# A minibinder for an ATP-cone protein

The target is an ATP-cone domain-containing protein from Litoribrevibacter. Its site is mostly helical, with a short loop, and faces helices 3 and 4 of a 93-residue minibinder.

Target sequence: MNRTYKLIAEQGLPKFFLDGAQKYPFDAEKIFQDFYMLGKETREFKGRDASDLTNKALAIISSHKQQDAVGRSDVHNIITDLLYMCGYAKAAIFVKQRQQLQS

Starting binder: MTMKEAEQTVEQIKQIAKKHLDPDEARAVVRSADDYARVVKTPGVTKQDILDAASRVAQAVNAARDKHPKTASELIDKTVALGLFHLQVPANQ

A model of the two together, with the target as the first chain:
């Protein structure tokens, strides 16, 4: 179980983050910083948990990539669902509301 | 996917909780895990229903995280697997 998650992450990450027709460099550190801030703002989790969330998110993102790229909406859905599945309901709502305001 | 794999994971969660958590915590986790098993077998179950049920398991596990951090972490990993099961369910039929 845990080894499968780690193995998926080791198979490689996308090179690009897609937002419509635009490609941006994929940045795993930014994903970690987002989780870190979410945990602090909601008081639901701490830095070690943010690292664990990041690793889980990267593994799921790796399985959804197409030609070294992953879509912005896919990443947002993965992050939202992962937070929810880990029981961090406030953080999941916060991310979902942020996505809706940006659309 | 299999429903069998999801049922096996539910049983693993229950066994780990009974063995390592305080009795009140273990009962809450077992109850939520049994609820997940019932939900995924319900005809017409939606992807959101599965995510909701997995989230309730995670919330029960997180109540024990302060006292049992290693056990809670292991249970959360298994609970995430239960939540990801929704990807195996086709659009609502």
């Amino acid at each position: 179980m845990n080894r499968t998650y780690k193995l998926i992450a080791e198979q490689g990450l996308p090179k690009f983050f897609l937002d419509g027709a635009q490609k941006y460099p994929f940045d795993a550190e930014k994903i970690f910083q987002d989780f870190y801030m979410l945990g602090k703002e909601t008081r639901e989790f701490k830095g070690r948990d943010a690292s664990d969330l990041t690793n889980k998110a990267l593994a799921i993102i790796s399985s959804h990539k197409q030609q070294d790229a992953v879509g912005r909406s896919d990443v947002h859905n993965i992050i939202t669902d992962l937070l929810y599945m880990c029981g961090y309901a406030k953080a999941a709502i916060f991310v979902k509301q942020r996505q809706q305001l940006q659309s | 996917m299999t429903m069998k794999e999801a049922e096996q994971t539910v049983e693993q969660i229950k066994q780990i909780a009974k063995k390592h958590l305080d009795p009140d915590e273990a009962r809450a986790v077992v109850r939520s895990a049994d609820d997940y098993a019932r939900v995924v077998k319900t005809p017409g179950v939606t992807k959101q229903d599965i995510l909701d049920a997995a989230s309730r398991v995670a919330q029960a596990v997180n109540a024990a995280r302060d006292k049992h951090p290693k056990t809670a972490s292991e249970l959360i990993d298994k609970t995430v697997a239960l939540g990801l099961f929704h990807l195996q369910v086709p659009a609502n039929q």

All structures and binding effects here come from computation, not measurement. Each design makes one swap in the current lead, initially the starting binder, and is compared with it.

## Helix 3 and an outlying loop

Problem 1. Binder Arg65, in helix 3, hydrogen-bonds to the target's Tyr88 and Glu44 backbone. Does R65M improve complementarity?

Solution. No, predicted binding worsens, and the starting binder stays. The variant cannot be placed reliably, but methionine presumably fails to replace arginine's hydrogen bonds.

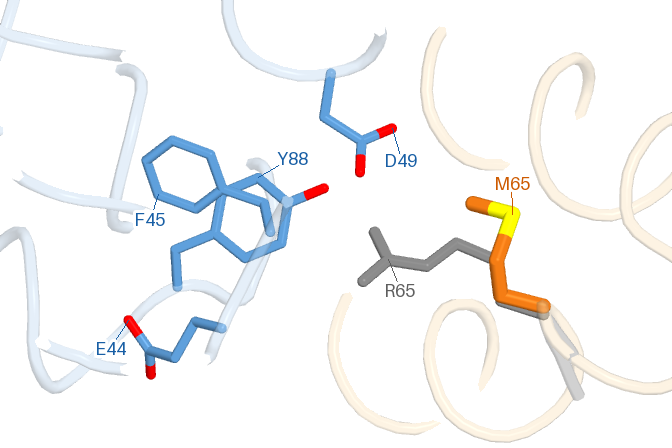
R65M, with the old side chain gray, the new one orange, and target Glu44, Phe45, Asp49 and Tyr88 blue. Throughout, dashed lines are the polar contacts of just the one model drawn; the text follows the consensus of the predictions, so the two can differ.

Problem 2. Binder Leu21 sits in a loop with no lasting target contact. In what direction, if any, would L21F move binding?

Solution. Sharply upward in the prediction, making this the current lead. Phe21 makes no lasting contact either, so any effect is presumably indirect. Binder Lys47 and Arg65 gain salt bridges to target Asp81 and Asp49, respectively. Binder Gln59 meets target Gly87, while binder Leu51 leaves target Tyr84.

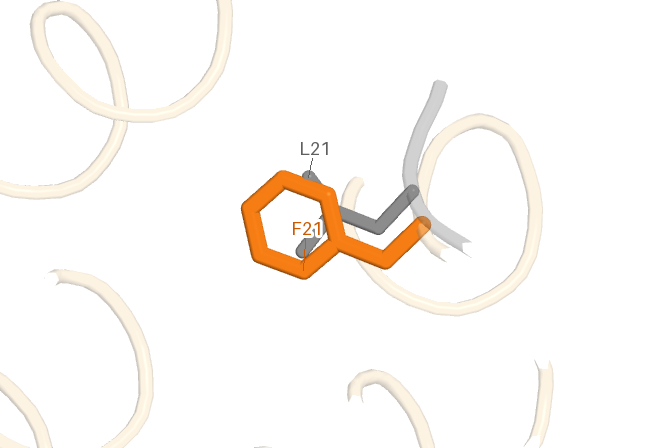
L21F, with no target residue near enough to draw.

Problem 3. Binder Asp52, in helix 3, grazes target Tyr84. With D52N, would the complex be more or less stable?

Solution. About equally stable as modelled, so the swap is not kept. Asn52 has no consistent target contact, and the charge here seems to matter little.

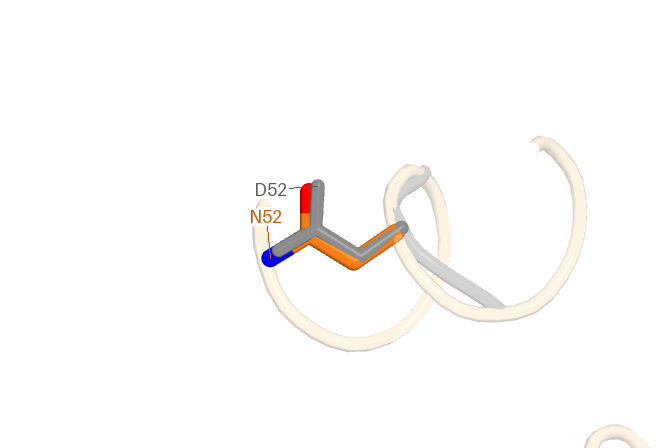
D52N, with no target residue in drawing range.

Problem 4. Binder Arg65 now forms a salt bridge with target Asp49 and hydrogen-bonds to target Tyr88. Does R65M weaken or strengthen association in this setting?

Solution. It greatly weakens predicted association, and Arg65 stays. No dependable arrangement emerges. Removing a charge that now has a partner may explain why this loss exceeds the earlier one.

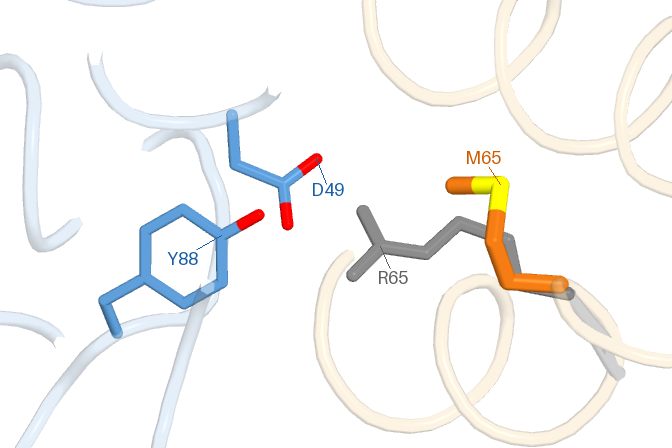
R65M beside target Asp49 and Tyr88.

Problem 5. Binder Leu51, in helix 3, rests against target Asp81 and Met85. How does predicted affinity respond to L51W?

Solution. Predicted affinity falls steeply, and the swap is dropped. Trp51 touches the same residues, but the binder shifts. Despite new contacts elsewhere, its Lys47 loses target Asp81 and its Ser55 loses target Tyr84. The bulky ring probably forces a poorer seating.

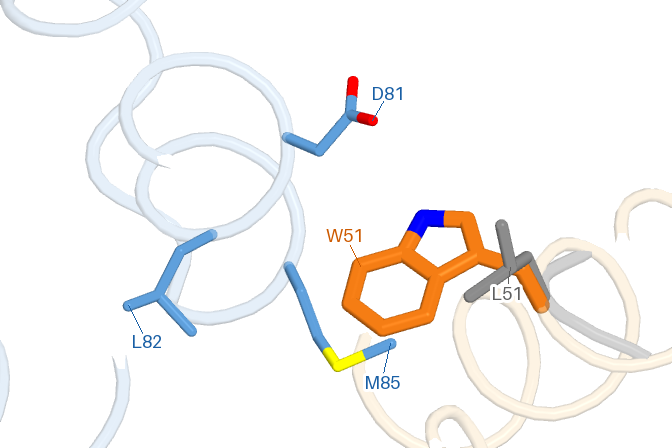
L51W beside target Asp81, Leu82 and Met85.

Problem 6. Binder Asn62, in helix 3, hydrogen-bonds to the backbone of target Cys86. Does N62F improve the fit?

Solution. No, computed binding is far worse, so Asn62 remains. The variant's placement is uncertain. Phenylalanine's side chain cannot supply that hydrogen bond and may also crowd the target's loop.

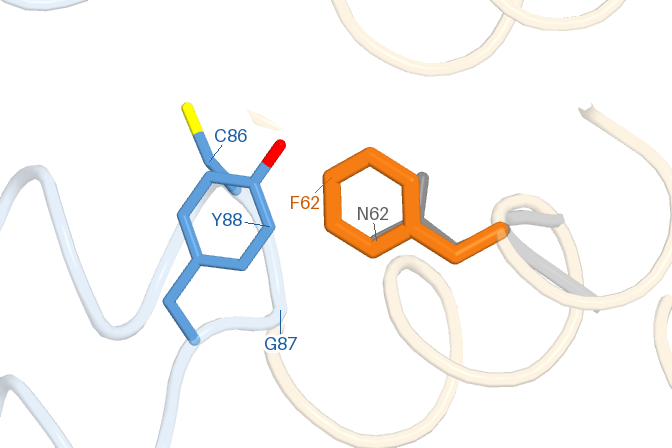
N62F beside target Cys86, Gly87 and Tyr88.

## Helices 3 and 4 around target Met85

Problem 7. Binder Val80, in helix 4, nestles against target Leu82 and Met85. Which way, if any, would V80M move binding?

Solution. Far downward in the prediction, and Val80 is retained. No trustworthy pose is found. A long methionine may overfill a space suited to compact valine.

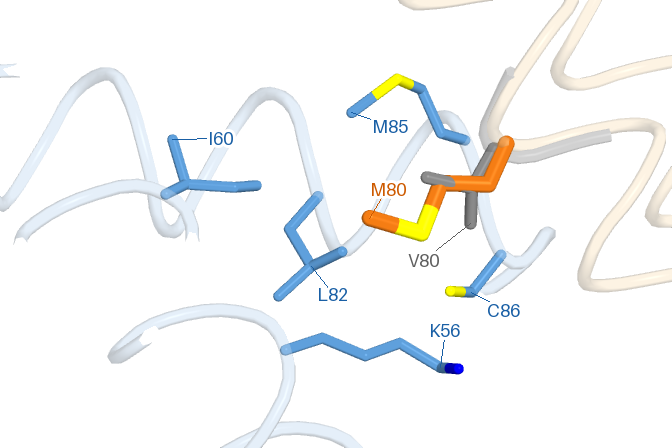
V80M amid target Lys56, Ile60, Leu82, Met85 and Cys86.

Problem 8. Binder Leu51 still lies against target Asp81 and Met85. Would L51M make the complex more or less stable?

Solution. Less stable by computation, leaving the current lead unchanged. Met51 touches target Asp81 and Tyr84 but not Met85, while binder Asp52 gains packing and a hydrogen bond with that tyrosine. Leucine's branched shape apparently fits better than either flexible methionine or bulky tryptophan.

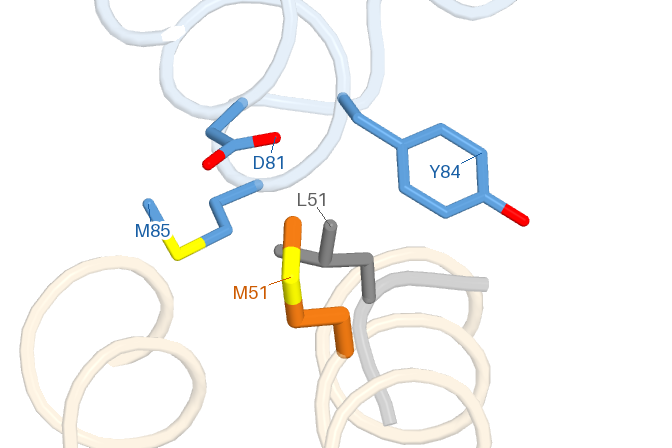
L51M beside target Asp81, Tyr84 and Met85.

Problem 9. Binder Leu84, in helix 4, contacts target Met85. Does L84F weaken or strengthen association?

Solution. It greatly strengthens predicted association, and this design becomes the current lead. Phe84 reaches target Ile60, Asp81, Leu82 and Met85, its ring probably filling this largely nonpolar patch more fully. Binder Leu51, Ala54 and Leu87 also gain contact with target Tyr84, Met85 and Asp81, respectively, although binder Thr79 loses a hydrogen bond to the target's Met85 backbone.

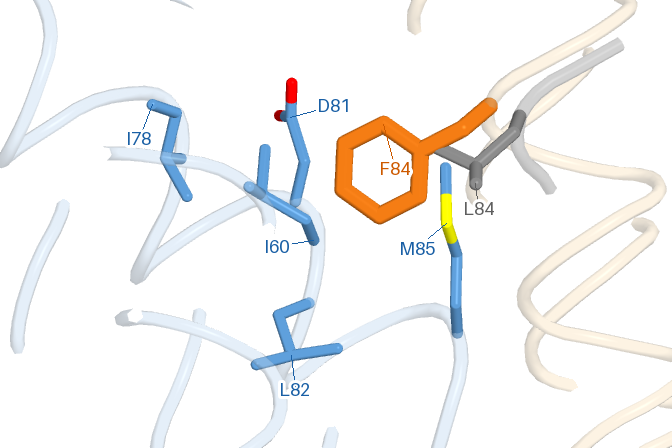
L84F amid target Ile60, Ile78, Asp81, Leu82 and Met85.

Problem 10. Binder Ser55, in helix 3, sits against target Tyr84 and hydrogen-bonds to its backbone. What happens to predicted affinity with S55N?

Solution. Predicted affinity falls, so Ser55 stays. Asn55 only brushes target Tyr84 and Met85. The binder moves, gaining other contacts but losing those from its Lys47, Gln48 and Leu51 to target Asp81, Lys96 and Tyr84, respectively. Serine's small size likely permits the close approach its hydrogen bond needs.

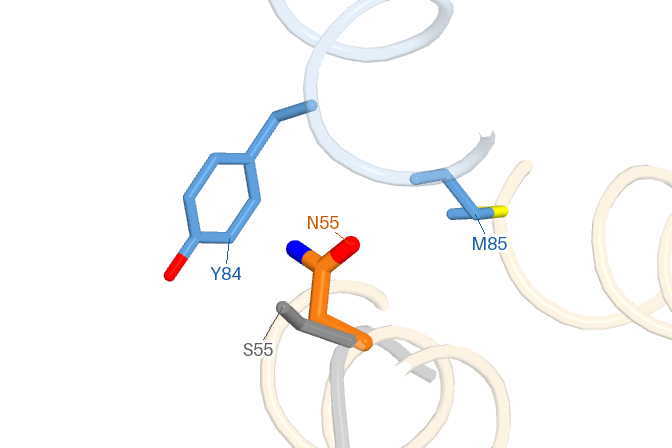
S55N beside target Tyr84 and Met85.

Problem 11. Binder Ile76, in helix 4, leans on target Cys86. Does I76V improve complementarity?

Solution. No, modelled binding worsens greatly, and the swap is discarded. Val76 still reaches target Cys86, but the binder repositions and loses the same Lys47, Gln48 and Leu51 contacts as with S55N. Isoleucine's extra carbon may help set the binder's angle.

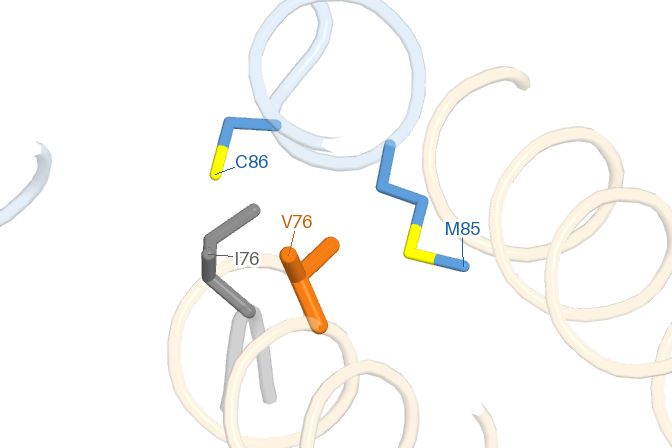
I76V beside target Met85 and Cys86.

## The end of helix 4

Problem 12. Binder Pro90, late in helix 4, has no persistent target contact. In what direction, if any, would P90L move binding?

Solution. Upward, as computed, and the swap joins the current lead. Leu90 has no persistent contact either, so the contacts do not explain the gain.

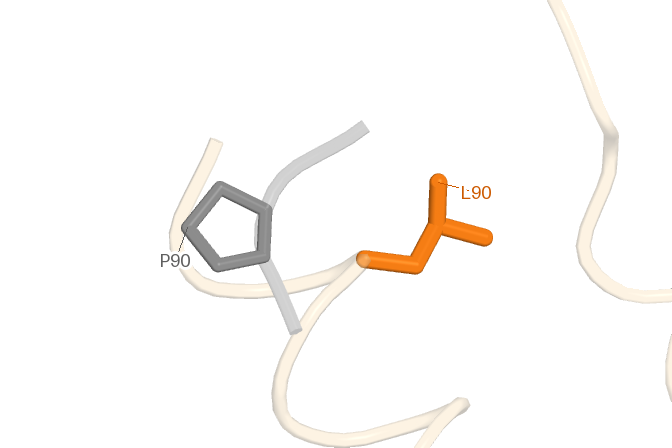
P90L, with no target residue close enough to show.

Problem 13. Binder Leu87, in helix 4, lies against target Asp81 and Met85. With L87N, would the complex be more or less stable?

Solution. Predicted stability is about equal, and Leu87 is kept. Asn87 merely skims those residues, suggesting that packing here contributes little.

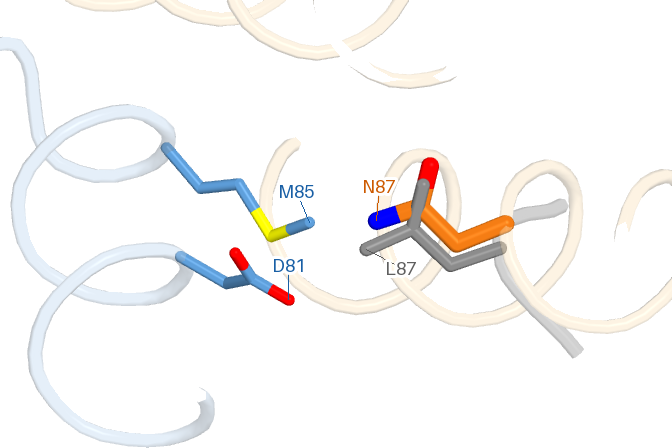
L87N beside target Asp81 and Met85.

## The target's helix-loop junction and beyond

Problem 14. Binder Asn62 retains its hydrogen bond to the target's Cys86 backbone. Does N62Q weaken or strengthen association?

Solution. It does neither in the prediction and is not carried forward. Gln62 preserves that bond and adds packing and a hydrogen bond with target Tyr88, while binder Ala54 loses target Met85. Taken with N62F, this suggests that the amide matters more than its exact reach.

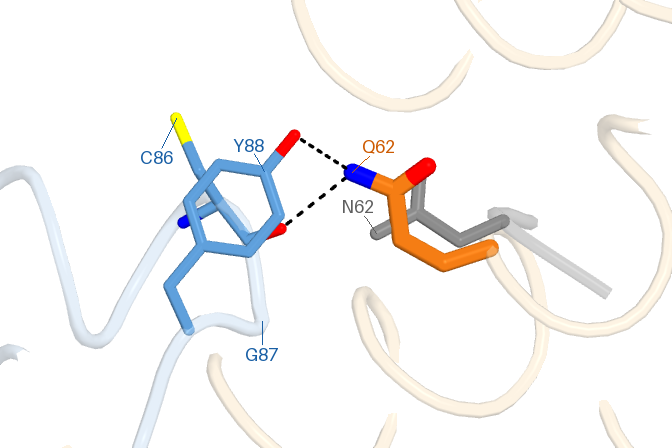
N62Q beside target Cys86, Gly87 and Tyr88.

Problem 15. Binder Gly83, in helix 4, makes only glancing contact with target Met85. How does G83Y affect predicted affinity?

Solution. Predicted affinity drops sharply, and Gly83 stays. Tyr83 presses against target Asp81 and Met85 and hydrogen-bonds to the aspartate. Other contacts appear too, but hydrogen bonds vanish from binder Gln48 to target Tyr84 and Lys96, and from binder Ser55 to the target's Tyr84 backbone. The added bulk seemingly disrupts more than it contributes.

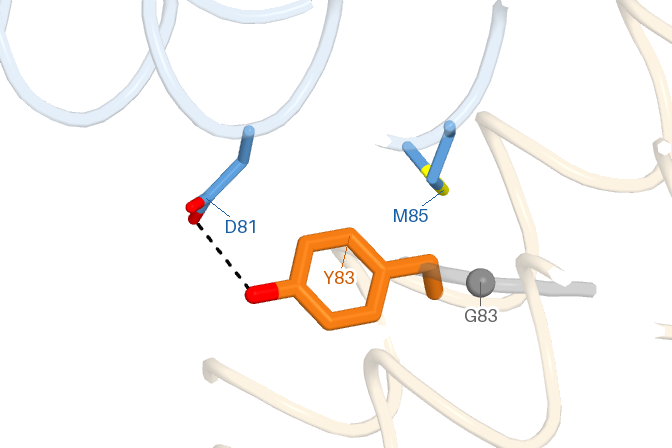
G83Y beside target Asp81 and Met85.

Problem 16. Binder His68 occupies a loop without sustained target contact. Does H68K improve complementarity?

Solution. No, computed binding is essentially unchanged, and the current lead stands. Lys68 also fails to engage the target consistently, which probably explains the indifference.

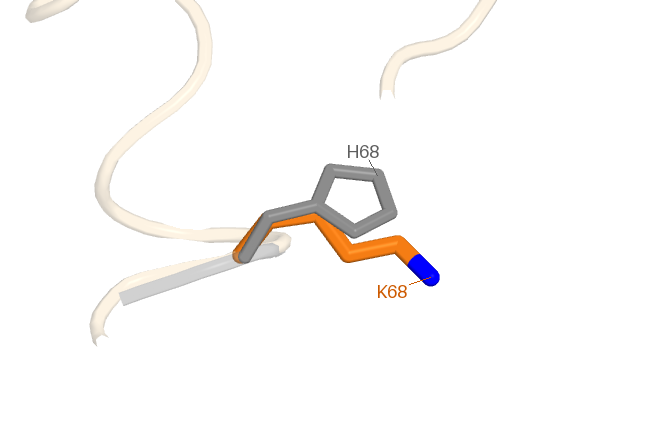
H68K, with no target residue near enough to appear.

## What the target wants

The best design carries L21F/L84F/P90L. It has a confidently modelled interface and is predicted to bind far better than the starting binder.

Final binder: MTMKEAEQTVEQIKQIAKKHFDPDEARAVVRSADDYARVVKTPGVTKQDILDAASRVAQAVNAARDKHPKTASELIDKTVALGFFHLQVLANQ

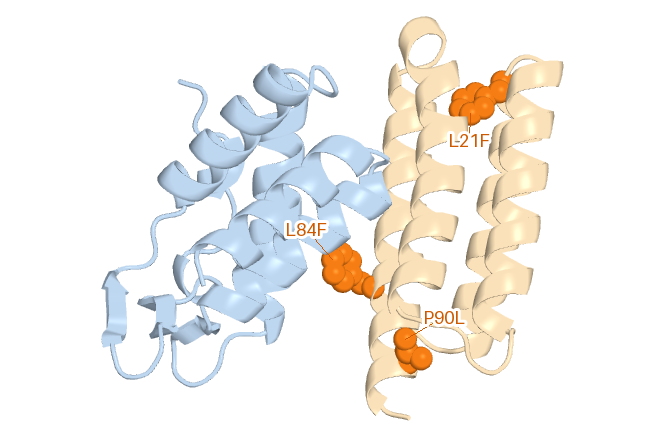
The final complex, with the target pale blue, the binder pale orange and the L21F/L84F/P90L side chains as orange spheres.

The predictions favor closely fitted nonpolar side chains over target Ile60, Leu82, Met85 and Cys86. On the binder, that means aromatic Phe84 and branched Leu51, Ile76 and Val80, with glycine preferred to tyrosine at position 83.

Around this patch they favor polar partners: small binder Ser55 against the target's Tyr84 backbone, an amide at binder position 62 for the target's Cys86 backbone, and binder Arg65 for target Asp49 and Tyr88. Binder Lys47, Gln48 and Asp77 also make polar contacts, though no swap tests them. Outside the contact surface, binder Phe21 and Leu90 are favored for unclear reasons.

The predictions argue against nonpolar replacements at binder positions 62 and 65, added length or bulk at 51, 55, 80 and 83, and trimming Ile76. New contacts seem a poor trade when they displace the existing hydrogen bonds and salt bridges.